# Replacements in an antibody Fv against ThiS

The target was the thiamine biosynthesis protein ThiS from Chloracidobacterium.

Target sequence: MEITINGEKRALPGHLTLAELLAELGLTDLRRVAVERNGALAPRDQWGKLQLADGDQLEIVHFVGGG

Starting VH and VL, each numbered sequentially: VH: QVQLQESGPGLVKPSETLSLTCTVSGGSILKGIYLWGWIRQPPGKGLEWIGSIIVLFGTFYNPSLKSRVTISVDTSKNQFSLKMNSMTAADTAVYYCARERYYRRSPDFGYHEFIFDYWGQGTLVTVSS VL: QSALTQPPSVSGAPGQRVAISCTGSSANIGGGLLVHWYQQLPRTAPKLLIYGSSNRASGVPDRFSGSQSGTSASLVITGLQPEDEADYFCQSEDESLDANVFGTGTKVTVL

Predicted starting complex, target first:
Amino acid sequence: MEITINGEKRALPGHLTLAELLAELGLTDLRRVAVERNGALAPRDQWGKLQLADGDQLEIVHFVGGG
Amino acid sequence: QVQLQESGPGLVKPSETLSLTCTVSGGSILKGIYLWGWIRQPPGKGLEWIGSIIVLFGTFYNPSLKSRVTISVDTSKNQFSLKMNSMTAADTAVYYCARERYYRRSPDFGYHEFIFDYWGQGTLVTVSS
Amino acid sequence: QSALTQPPSVSGAPGQRVAISCTGSSANIGGGLLVHWYQQLPRTAPKLLIYGSSNRASGVPDRFSGSQSGTSASLVITGLQPEDEADYFCQSEDESLDANVFGTGTKVTVL
């Protein structure tokens, strides 16, 4: 399947959840990661259940700053 | 384009709670990865970041103010708000709301930095008896 | 102690060059975090001027430029104009504070 991540198209070798994609991208401190999928914020508790689909558009932002 | 407007009382008594609201127009606070922040400036002095909120992800506060500050959103009104307890004369300032966008999108998902790209016009809050 | 320190004021005649320093530490500029600059004209809100150390925001004239090296950053204004009379603030994120920090501010006076 093909999805867009931060404005760049990527071919994925199979079906992935959002959580699995984030692990494949090497993001290790997920407390400082925000994700928008198809124009809507994807809360952290949905990442493990959210099955990525062909044509999905993701914005993945890693930020500094504590909360 | 996105516009921000502060509203709230201009006068607060010592020890009371300040409540300010920022109304966002020209765009939804639920769309995009933005921080929505509050910054203040005592008259004739510099800028102090108070805190920011990412809708659905959390809040970030200046550690010097964290014990008495709460930032919240009302998505149905496209607004975010500042509550600051225990006001003193030292809290007299112009209060700004602002949007932060990230810049530099990284394919390897390294660090993204945020910049204050839109500001409200500011509202003066005076703390006096 | 401010995390980012600027001179309180600088001045120059029209057409001259002025430079504003922003001095930080290893927790911010020295740790690779970028410096951003805001212009505040009298009695107005701040406005983004320079971001990511050296990128001009939309509509900002070429006479404004920024750079950073080590633990410090610099904003340079060449061809100084009367309308450049304003306060200028640097800003960075700070990893030890987990906070946004603004510099102490510099008033530019056009003589």
């Amino acid at each position: 399947m093909e999805i867009t991540i931060n404005g760049e198209k990527r071919a994925l070798p199979g079906h992935l959840t959002l959580a699995e994609l984030l692990a494949e991208l090497g993001l290790t401190d997920l407390r400082r990661v925000a994700v928008e999928r198809n124009g809507a914020l994807a809360p952290r508790d949905q990442w493990g259940k959210l099955q990525l689909a062909d044509g999905d558009q993701l914005e993945i932002v890693h930020f500094v700053g504590g909360g | 384009q996105v516009q921000l407007q502060e509203s709230g009382p201009g006068l607060v008594k010592p020890s009371e709670t300040l409540s300010l609201t920022c109304t966002v127009s020209g765009g939804s606070i639920l769309k995009g990865i933005y921080l929505w922040g509050w910054i203040r400036q005592p008259p004739g002095k510099g800028l102090e970041w108070i805190g920011s909120i990412i809708v659905l992800f959390g809040t970030f506060y200046n550690p010097s103010l964290k014990s008495r500050v709460t930032i919240s959103v009302d998505t149905s009104k496209n607004q975010f708000s500042l509550k600051m307890n225990s006001m003193t004369a030292a809290d007299t300032a112009v209060y700004y709301c602002a949007r932060e966008r990230y810049y530099r999108r990284s394919p390897d998902f390294g660090y993204h930095e945020f910049i204050f790209d839109y500001w409200g016009q500011g509202t003066l809050v005076t703390v006096s008896s | 102690q401010s995390a980012l320190t600027q001179p309180p004021s600088v001045s120059g005649a029209p057409g001259q060059r002025v430079a504003i320093s922003c001095t930080g530490s290893s927790a911010n500029i020295g740790g690779g975090l970028l410096v951003h600059w805001y212009q505040q004209l009298p009695r107005t809100a701040p406005k983004l001027l320079i971001y990511g150390s050296s990128n001009r925001a939309s509509g900002v004239p070429d006479r404004f430029s920024g750079s950073q090296s080590g633990t410090s950053a610099s904003l340079v204004i060449t061809g100084l104009q009367p309308e450049d009379e304003a306060d200028y603030f640097c800003q960075s994120e700070d990893e030890s504070l987990d906070a946004n920090v603004f510099g102490t501010g510099t008033k530019v006076t056009v003589l």

All structures and outcomes were computed rather than measured, with each effect resting on how a structure prediction model rated the interface.

## CDR-H1 and the edge of CDR-H2

The first mutant had arginine in place of VH Lys31, which only grazed target Glu36 and Gly39. Edited this way, the binder was predicted to bind about as strongly as before. Arginine found no lasting contact, suggesting a peripheral position. The starting design remained the template, the best design so far.

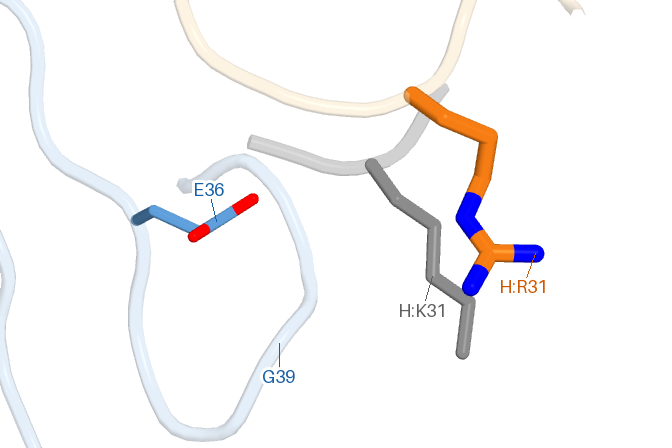
Arginine (orange) in place of VH Lys31 (gray), with target Glu36 and Gly39 (blue). These views use one predicted model apiece and draw its polar contacts as dashes; the description keeps to bonds found in a majority of the models.

Next came tryptophan in place of VH Ile33 and serine in place of VH Tyr61. The isoleucine had lain against target Ala34, Val35, Glu36, Glu59 and Val61, while the tyrosine brushed Gly66. With the template as baseline, predicted affinity stayed level, and neither replacement was kept. Tryptophan hydrogen-bonded to target Glu36 and touched Leu41, and serine made a backbone hydrogen bond with target Gly65. These gains may have offset the lost strand packing.

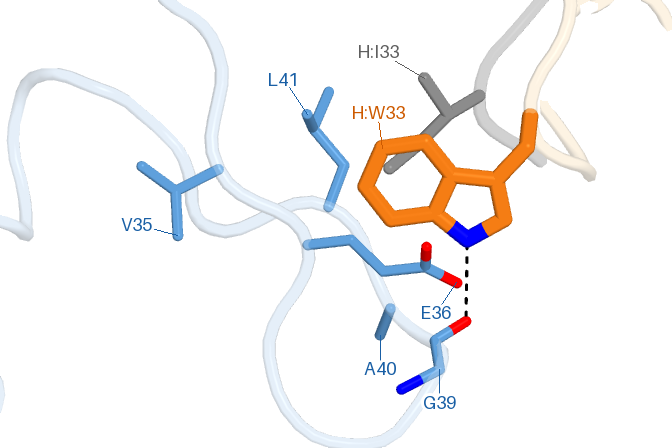
Tryptophan in place of VH Ile33, with the old binder overlaid on the new pose near target Val35, Glu36 and Leu41.

Asparagine in place of VH Tyr61 changed that marginal neighbor of target Gly66 alone. When introduced into the template, it had essentially no effect on modelled binding and was dropped. Asparagine held no steady contact, so this side chain probably mattered little.

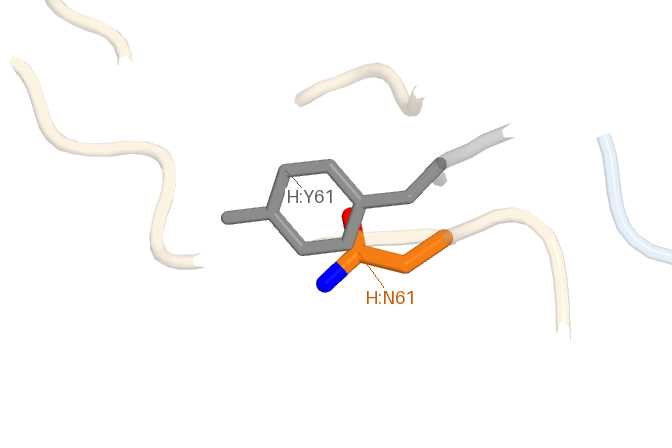
Asparagine in place of VH Tyr61, with no target residue near enough to draw.

## The heavy-chain loops along the target strands

Threonine in place of VH Phe109 was paired with aspartate in place of VH Phe114. The first ring had rested on target Ile5, Arg10, Leu25 and Ile60, the second on Val61 and Phe63. The model suggested that recognition was about unchanged, and the template stood. Threonine made no stable contact, while aspartate still met target Phe63. New hydrogen bonds from VH Tyr61 and His112 to the target backbone may have compensated.

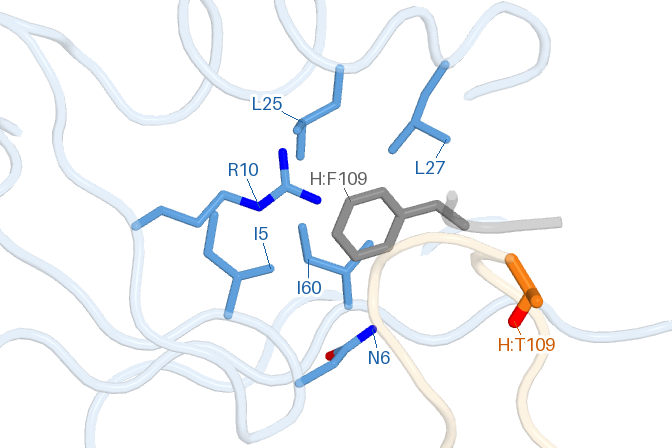
Threonine in place of VH Phe109, with target Ile5, Arg10, Leu25 and Ile60.

Another mutant put alanine in place of both VH Phe57, which had leaned on target Ala34 and Leu41, and VH Gly58, which had no regular partner. The predicted outcome was a gain of affinity, and this became the template. The VH Ala57 backbone hydrogen-bonded to target Arg44, and VH Ala58 skimmed target Arg31 and Arg44. VH Ile54 also reached target Ala34, and VH Leu56 reached target Pro43. Removing the ring may have let the loop settle closer, though neither alanine was tested alone.

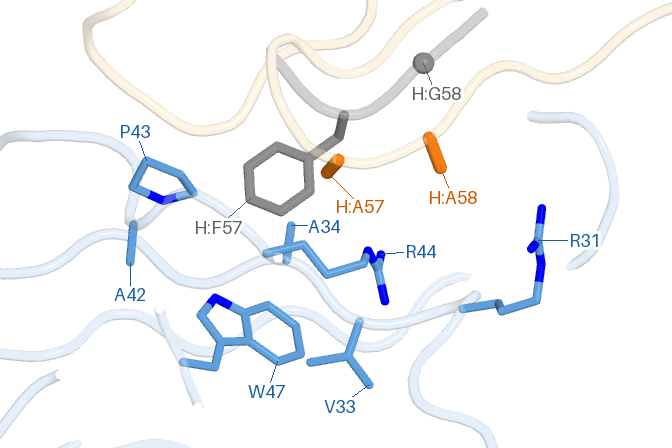
Alanines in place of VH Phe57 and Gly58, with target Arg31, Ala34, Pro43 and Arg44.

Then came asparagine in place of VH Leu35, which scarcely reached target Gly67, and phenylalanine in place of VH Leu56, which touched target Pro43 and shared a backbone hydrogen bond with Arg44. The pair hurt predicted binding and was discarded. Phenylalanine kept both contacts and added target Leu41, while asparagine grazed Phe63. The cost may have arisen elsewhere, since packing on target Phe63, Val64 and Gly66 was lost by other binder residues.

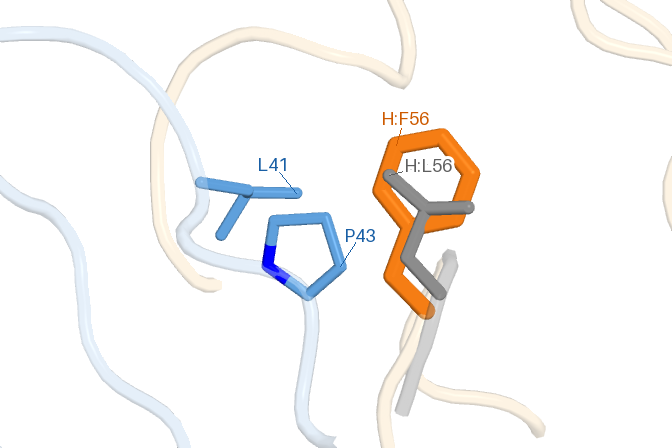
Phenylalanine in place of VH Leu56, with target Leu41 and Pro43.

## CDR-L3 and the heavy-chain loops

Leucine went in place of both VH Gly110 and VL Ala99, which had only brushed target His62 and Gly66, respectively. With these replacements, the binder was predicted to bind far more strongly, and it became the template. In a shifted pose, VH Leu110 nestled against target Leu27 and Ile60 and formed a backbone hydrogen bond with His62, while VL Leu99 met target Phe63. VH Thr59 and Phe60 also engaged target Arg31. Both leucines plausibly covered hydrophobic surface beyond the reach of the smaller residues, but their contributions could not be separated.

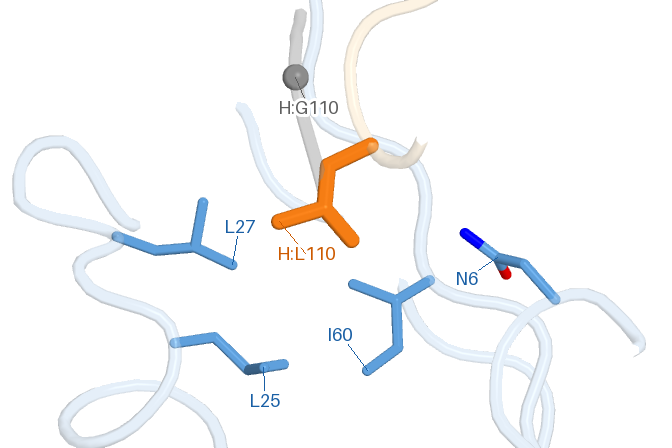
Leucine in place of VH Gly110, with the old binder overlaid on the new pose near target Leu27 and Ile60.

Alanine in place of VH Leu30, a faint contact of target Leu41, accompanied phenylalanine in place of VL Leu99, which sat on target Phe63. Relative to the template, computed affinity fell, so both were dropped. Alanine had no steady partner, and the ring touched target Phe63 and Val64. CDR-H2 lost its backbone hydrogen bonds to target Arg44, which may have outweighed the added packing.

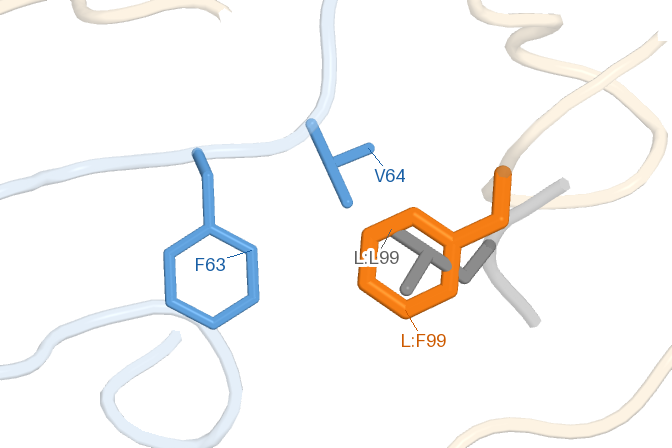
Phenylalanine in place of VL Leu99, with target Phe63 and Val64.

## Around target Glu36, Arg44 and Phe63

The next mutant carried isoleucine in place of VH Gly32 and proline in place of VH Leu56. The old backbones had hydrogen-bonded to target Glu36 and Arg44, respectively, with the leucine also touching Pro43. Introduced together, the replacements severely impaired modelled binding and were not kept. The pose moved, and VH Ile32 took over the patch around target Ala34, Val35 and Glu36 from VH Ile33. Proline touched target Leu41 but lost the Arg44 bond, perhaps because it lacks an amide hydrogen and restricts the backbone. Either change could have been responsible.

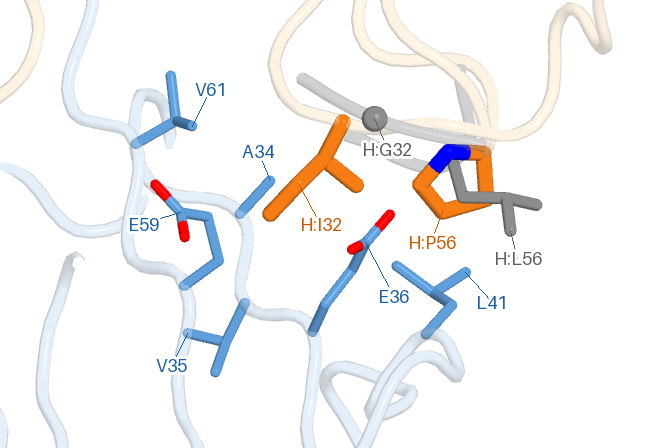
Isoleucine in place of VH Gly32 and proline in place of VH Leu56, with the old binder overlaid on the new pose near target Ala34, Glu36 and Leu41.

Valine in place of VH Phe114 came with threonine in place of VL Leu33. The ring had spanned target Val61 and Phe63, and the leucine had met Gly66. The model suggested that the pair hindered recognition, and the template was retained. Valine reached only target Phe63, threonine lost touch, and the bond from VH Leu110 to target His62 disappeared. Since an earlier mutant had tolerated aspartate at VH 114, losing the ring was probably not the whole explanation.

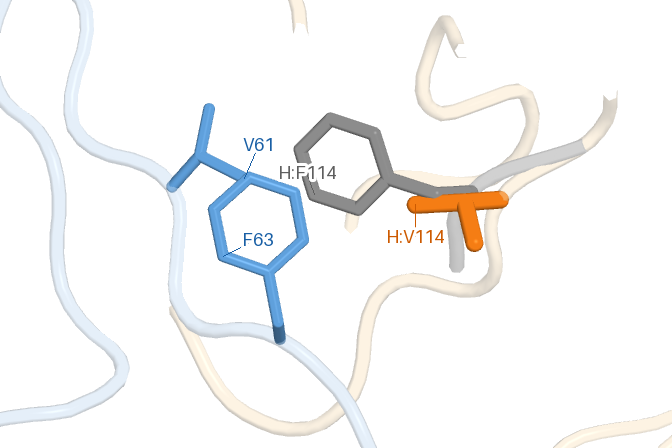
Valine in place of VH Phe114, with target Val61 and Phe63.

Phenylalanine returned in place of VH Ala57, whose backbone bonded to target Arg44, alongside aspartate in place of VL Leu99, a partner of target Phe63. The prediction was a large loss of affinity, and neither was carried forward. In an altered pose, the ring lay on target Ala34, Leu41, Arg44 and Phe63, while aspartate just reached Val64. VH Ile54 lost target Ala34, and VH Leu56 lost target Pro43. The ring may have displaced its neighbors, and a carboxylate probably suited the hydrophobic site poorly.

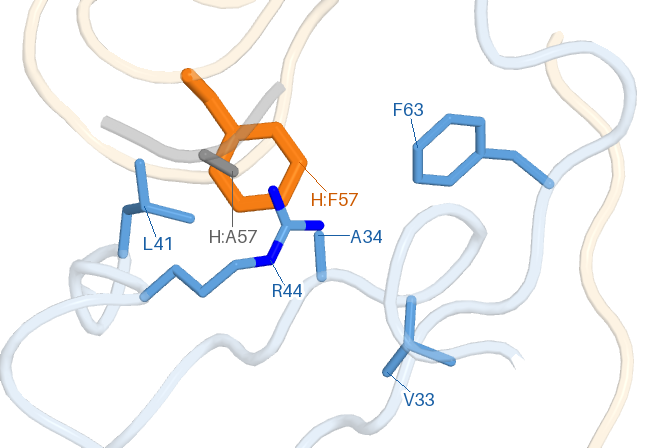
Phenylalanine in place of VH Ala57, with target Ala34, Leu41, Arg44 and Phe63.

Tryptophan in place of VH Ile33 was then tried alone, where isoleucine still covered target Ala34, Val35, Glu36, Glu59 and Val61. It hurt predicted binding badly and was rejected. The model could not place this mutant reliably, so no contacts explained the loss. The earlier tolerance of tryptophan may have depended on the older pose or the accompanying serine.

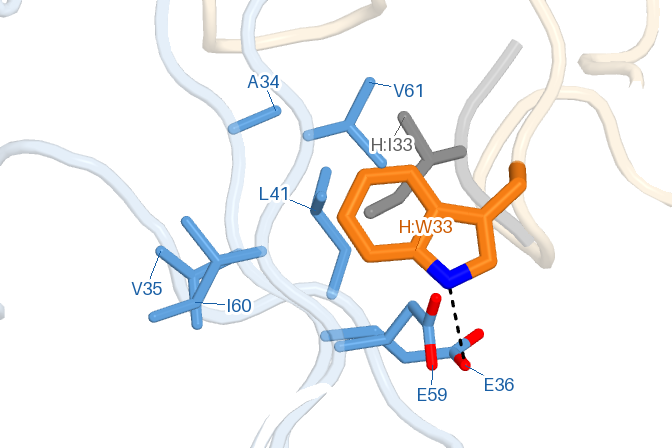
Tryptophan in place of VH Ile33, with target Ala34, Glu36, Glu59 and Val61.

## CDR-H2 beside target Arg31 and Ala34

Threonine in place of VH Phe60 was combined with leucine in place of VH Tyr111. The phenylalanine had contacted target Arg31, Arg32 and Phe63, and the tyrosine His62 and Gly65. So edited, the binder was expected to bind far less strongly, and the template stayed. The pose changed, leaving threonine along target Phe63, Val64 and Gly65 and leucine without a steady partner. One or both rings may have helped hold the template's orientation.

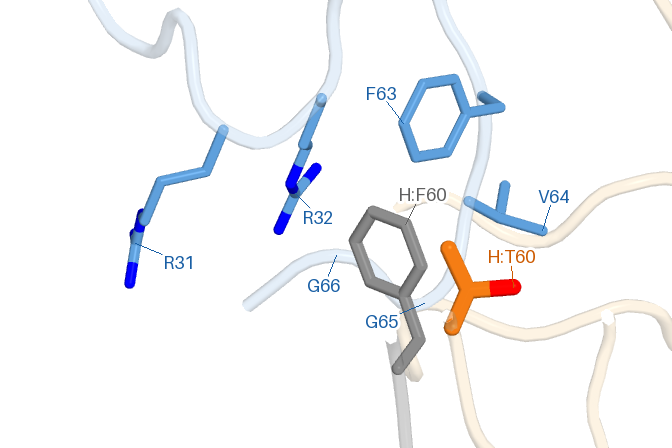
Threonine in place of VH Phe60, with target Arg31, Arg32, Phe63 and Val64.

Leucine in place of VH Ile54 altered a side chain lying against target Ala34 and Phe63. Compared with the template, it raised predicted affinity and was adopted. Leucine touched the same residues, so the contacts did not explain the gain, although its different branching may have fitted more comfortably.

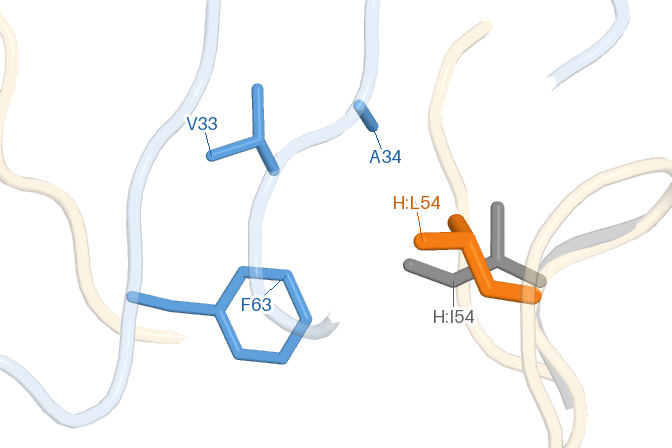
Leucine in place of VH Ile54, with target Val33, Ala34 and Phe63.

Glutamine in place of VH Thr59, whose backbone bonded to target Arg31, came with phenylalanine in place of VL Asp94, which skimmed target Val64. When introduced, they greatly impaired computed binding and were dropped. Glutamine only grazed target Arg31, phenylalanine found no partner, and VL Glu93 lost its hydrogen bond and packing with target Val64. The replacements may have disturbed the loop shapes supporting those polar contacts.

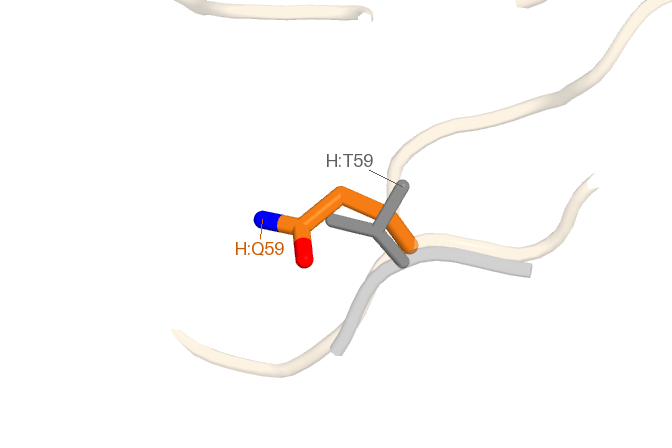
Glutamine in place of VH Thr59, with no target residue near enough to draw.

## The whole interface

The best design carried leucine in place of VH Ile54, VH Gly110 and VL Ala99, and alanine in place of VH Phe57 and Gly58. It was predicted to bind far better than the start, with moderate confidence in its interface.

Final sequences: VH: QVQLQESGPGLVKPSETLSLTCTVSGGSILKGIYLWGWIRQPPGKGLEWIGSILVLAATFYNPSLKSRVTISVDTSKNQFSLKMNSMTAADTAVYYCARERYYRRSPDFLYHEFIFDYWGQGTLVTVSS VL: QSALTQPPSVSGAPGQRVAISCTGSSANIGGGLLVHWYQQLPRTAPKLLIYGSSNRASGVPDRFSGSQSGTSASLVITGLQPEDEADYFCQSEDESLDLNVFGTGTKVTVL

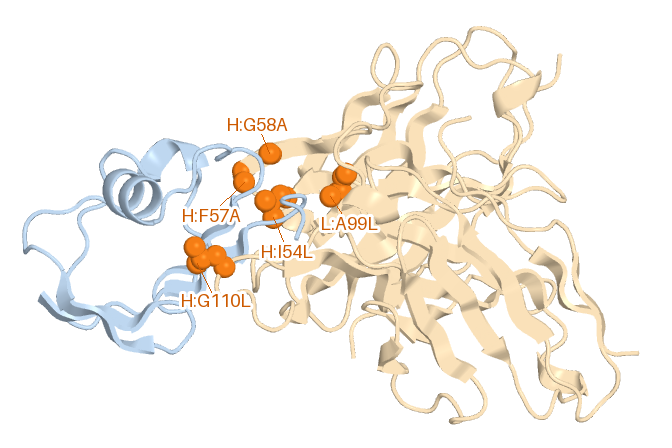
The final complex, with the target pale blue, the binder pale orange and side chains that differ from the start as orange spheres.

The predictions favored hydrophobic cover over the target's strands. Medium aliphatic side chains suited VH 33 against target Ala34 and Val61, VH 110 against target Leu27 and Ile60, and VH 54 and VL 99 around target Phe63. Phenylalanines at VH 60, 109 and 114 completed the packing, although the latter two were replaceable together in the starting design. The predictions also favored small residues at VH 57 and 58, and backbone hydrogen bonds from VH Gly32 to target Glu36, VH Leu56 to target Arg44, VH Thr59 to target Arg31, and VH Leu110 and His112 to target His62. VL Glu93 bonded to the target Val64 backbone, and VL Asp98, never varied, formed salt bridges with target Arg31 and Arg32.

The clearest thing to avoid was tryptophan at VH 33 in the later pose. Paired replacements also argued, less directly, against added bulk at VH 32 or 57, proline or phenylalanine at VH 56, and aspartate or phenylalanine at VL 99.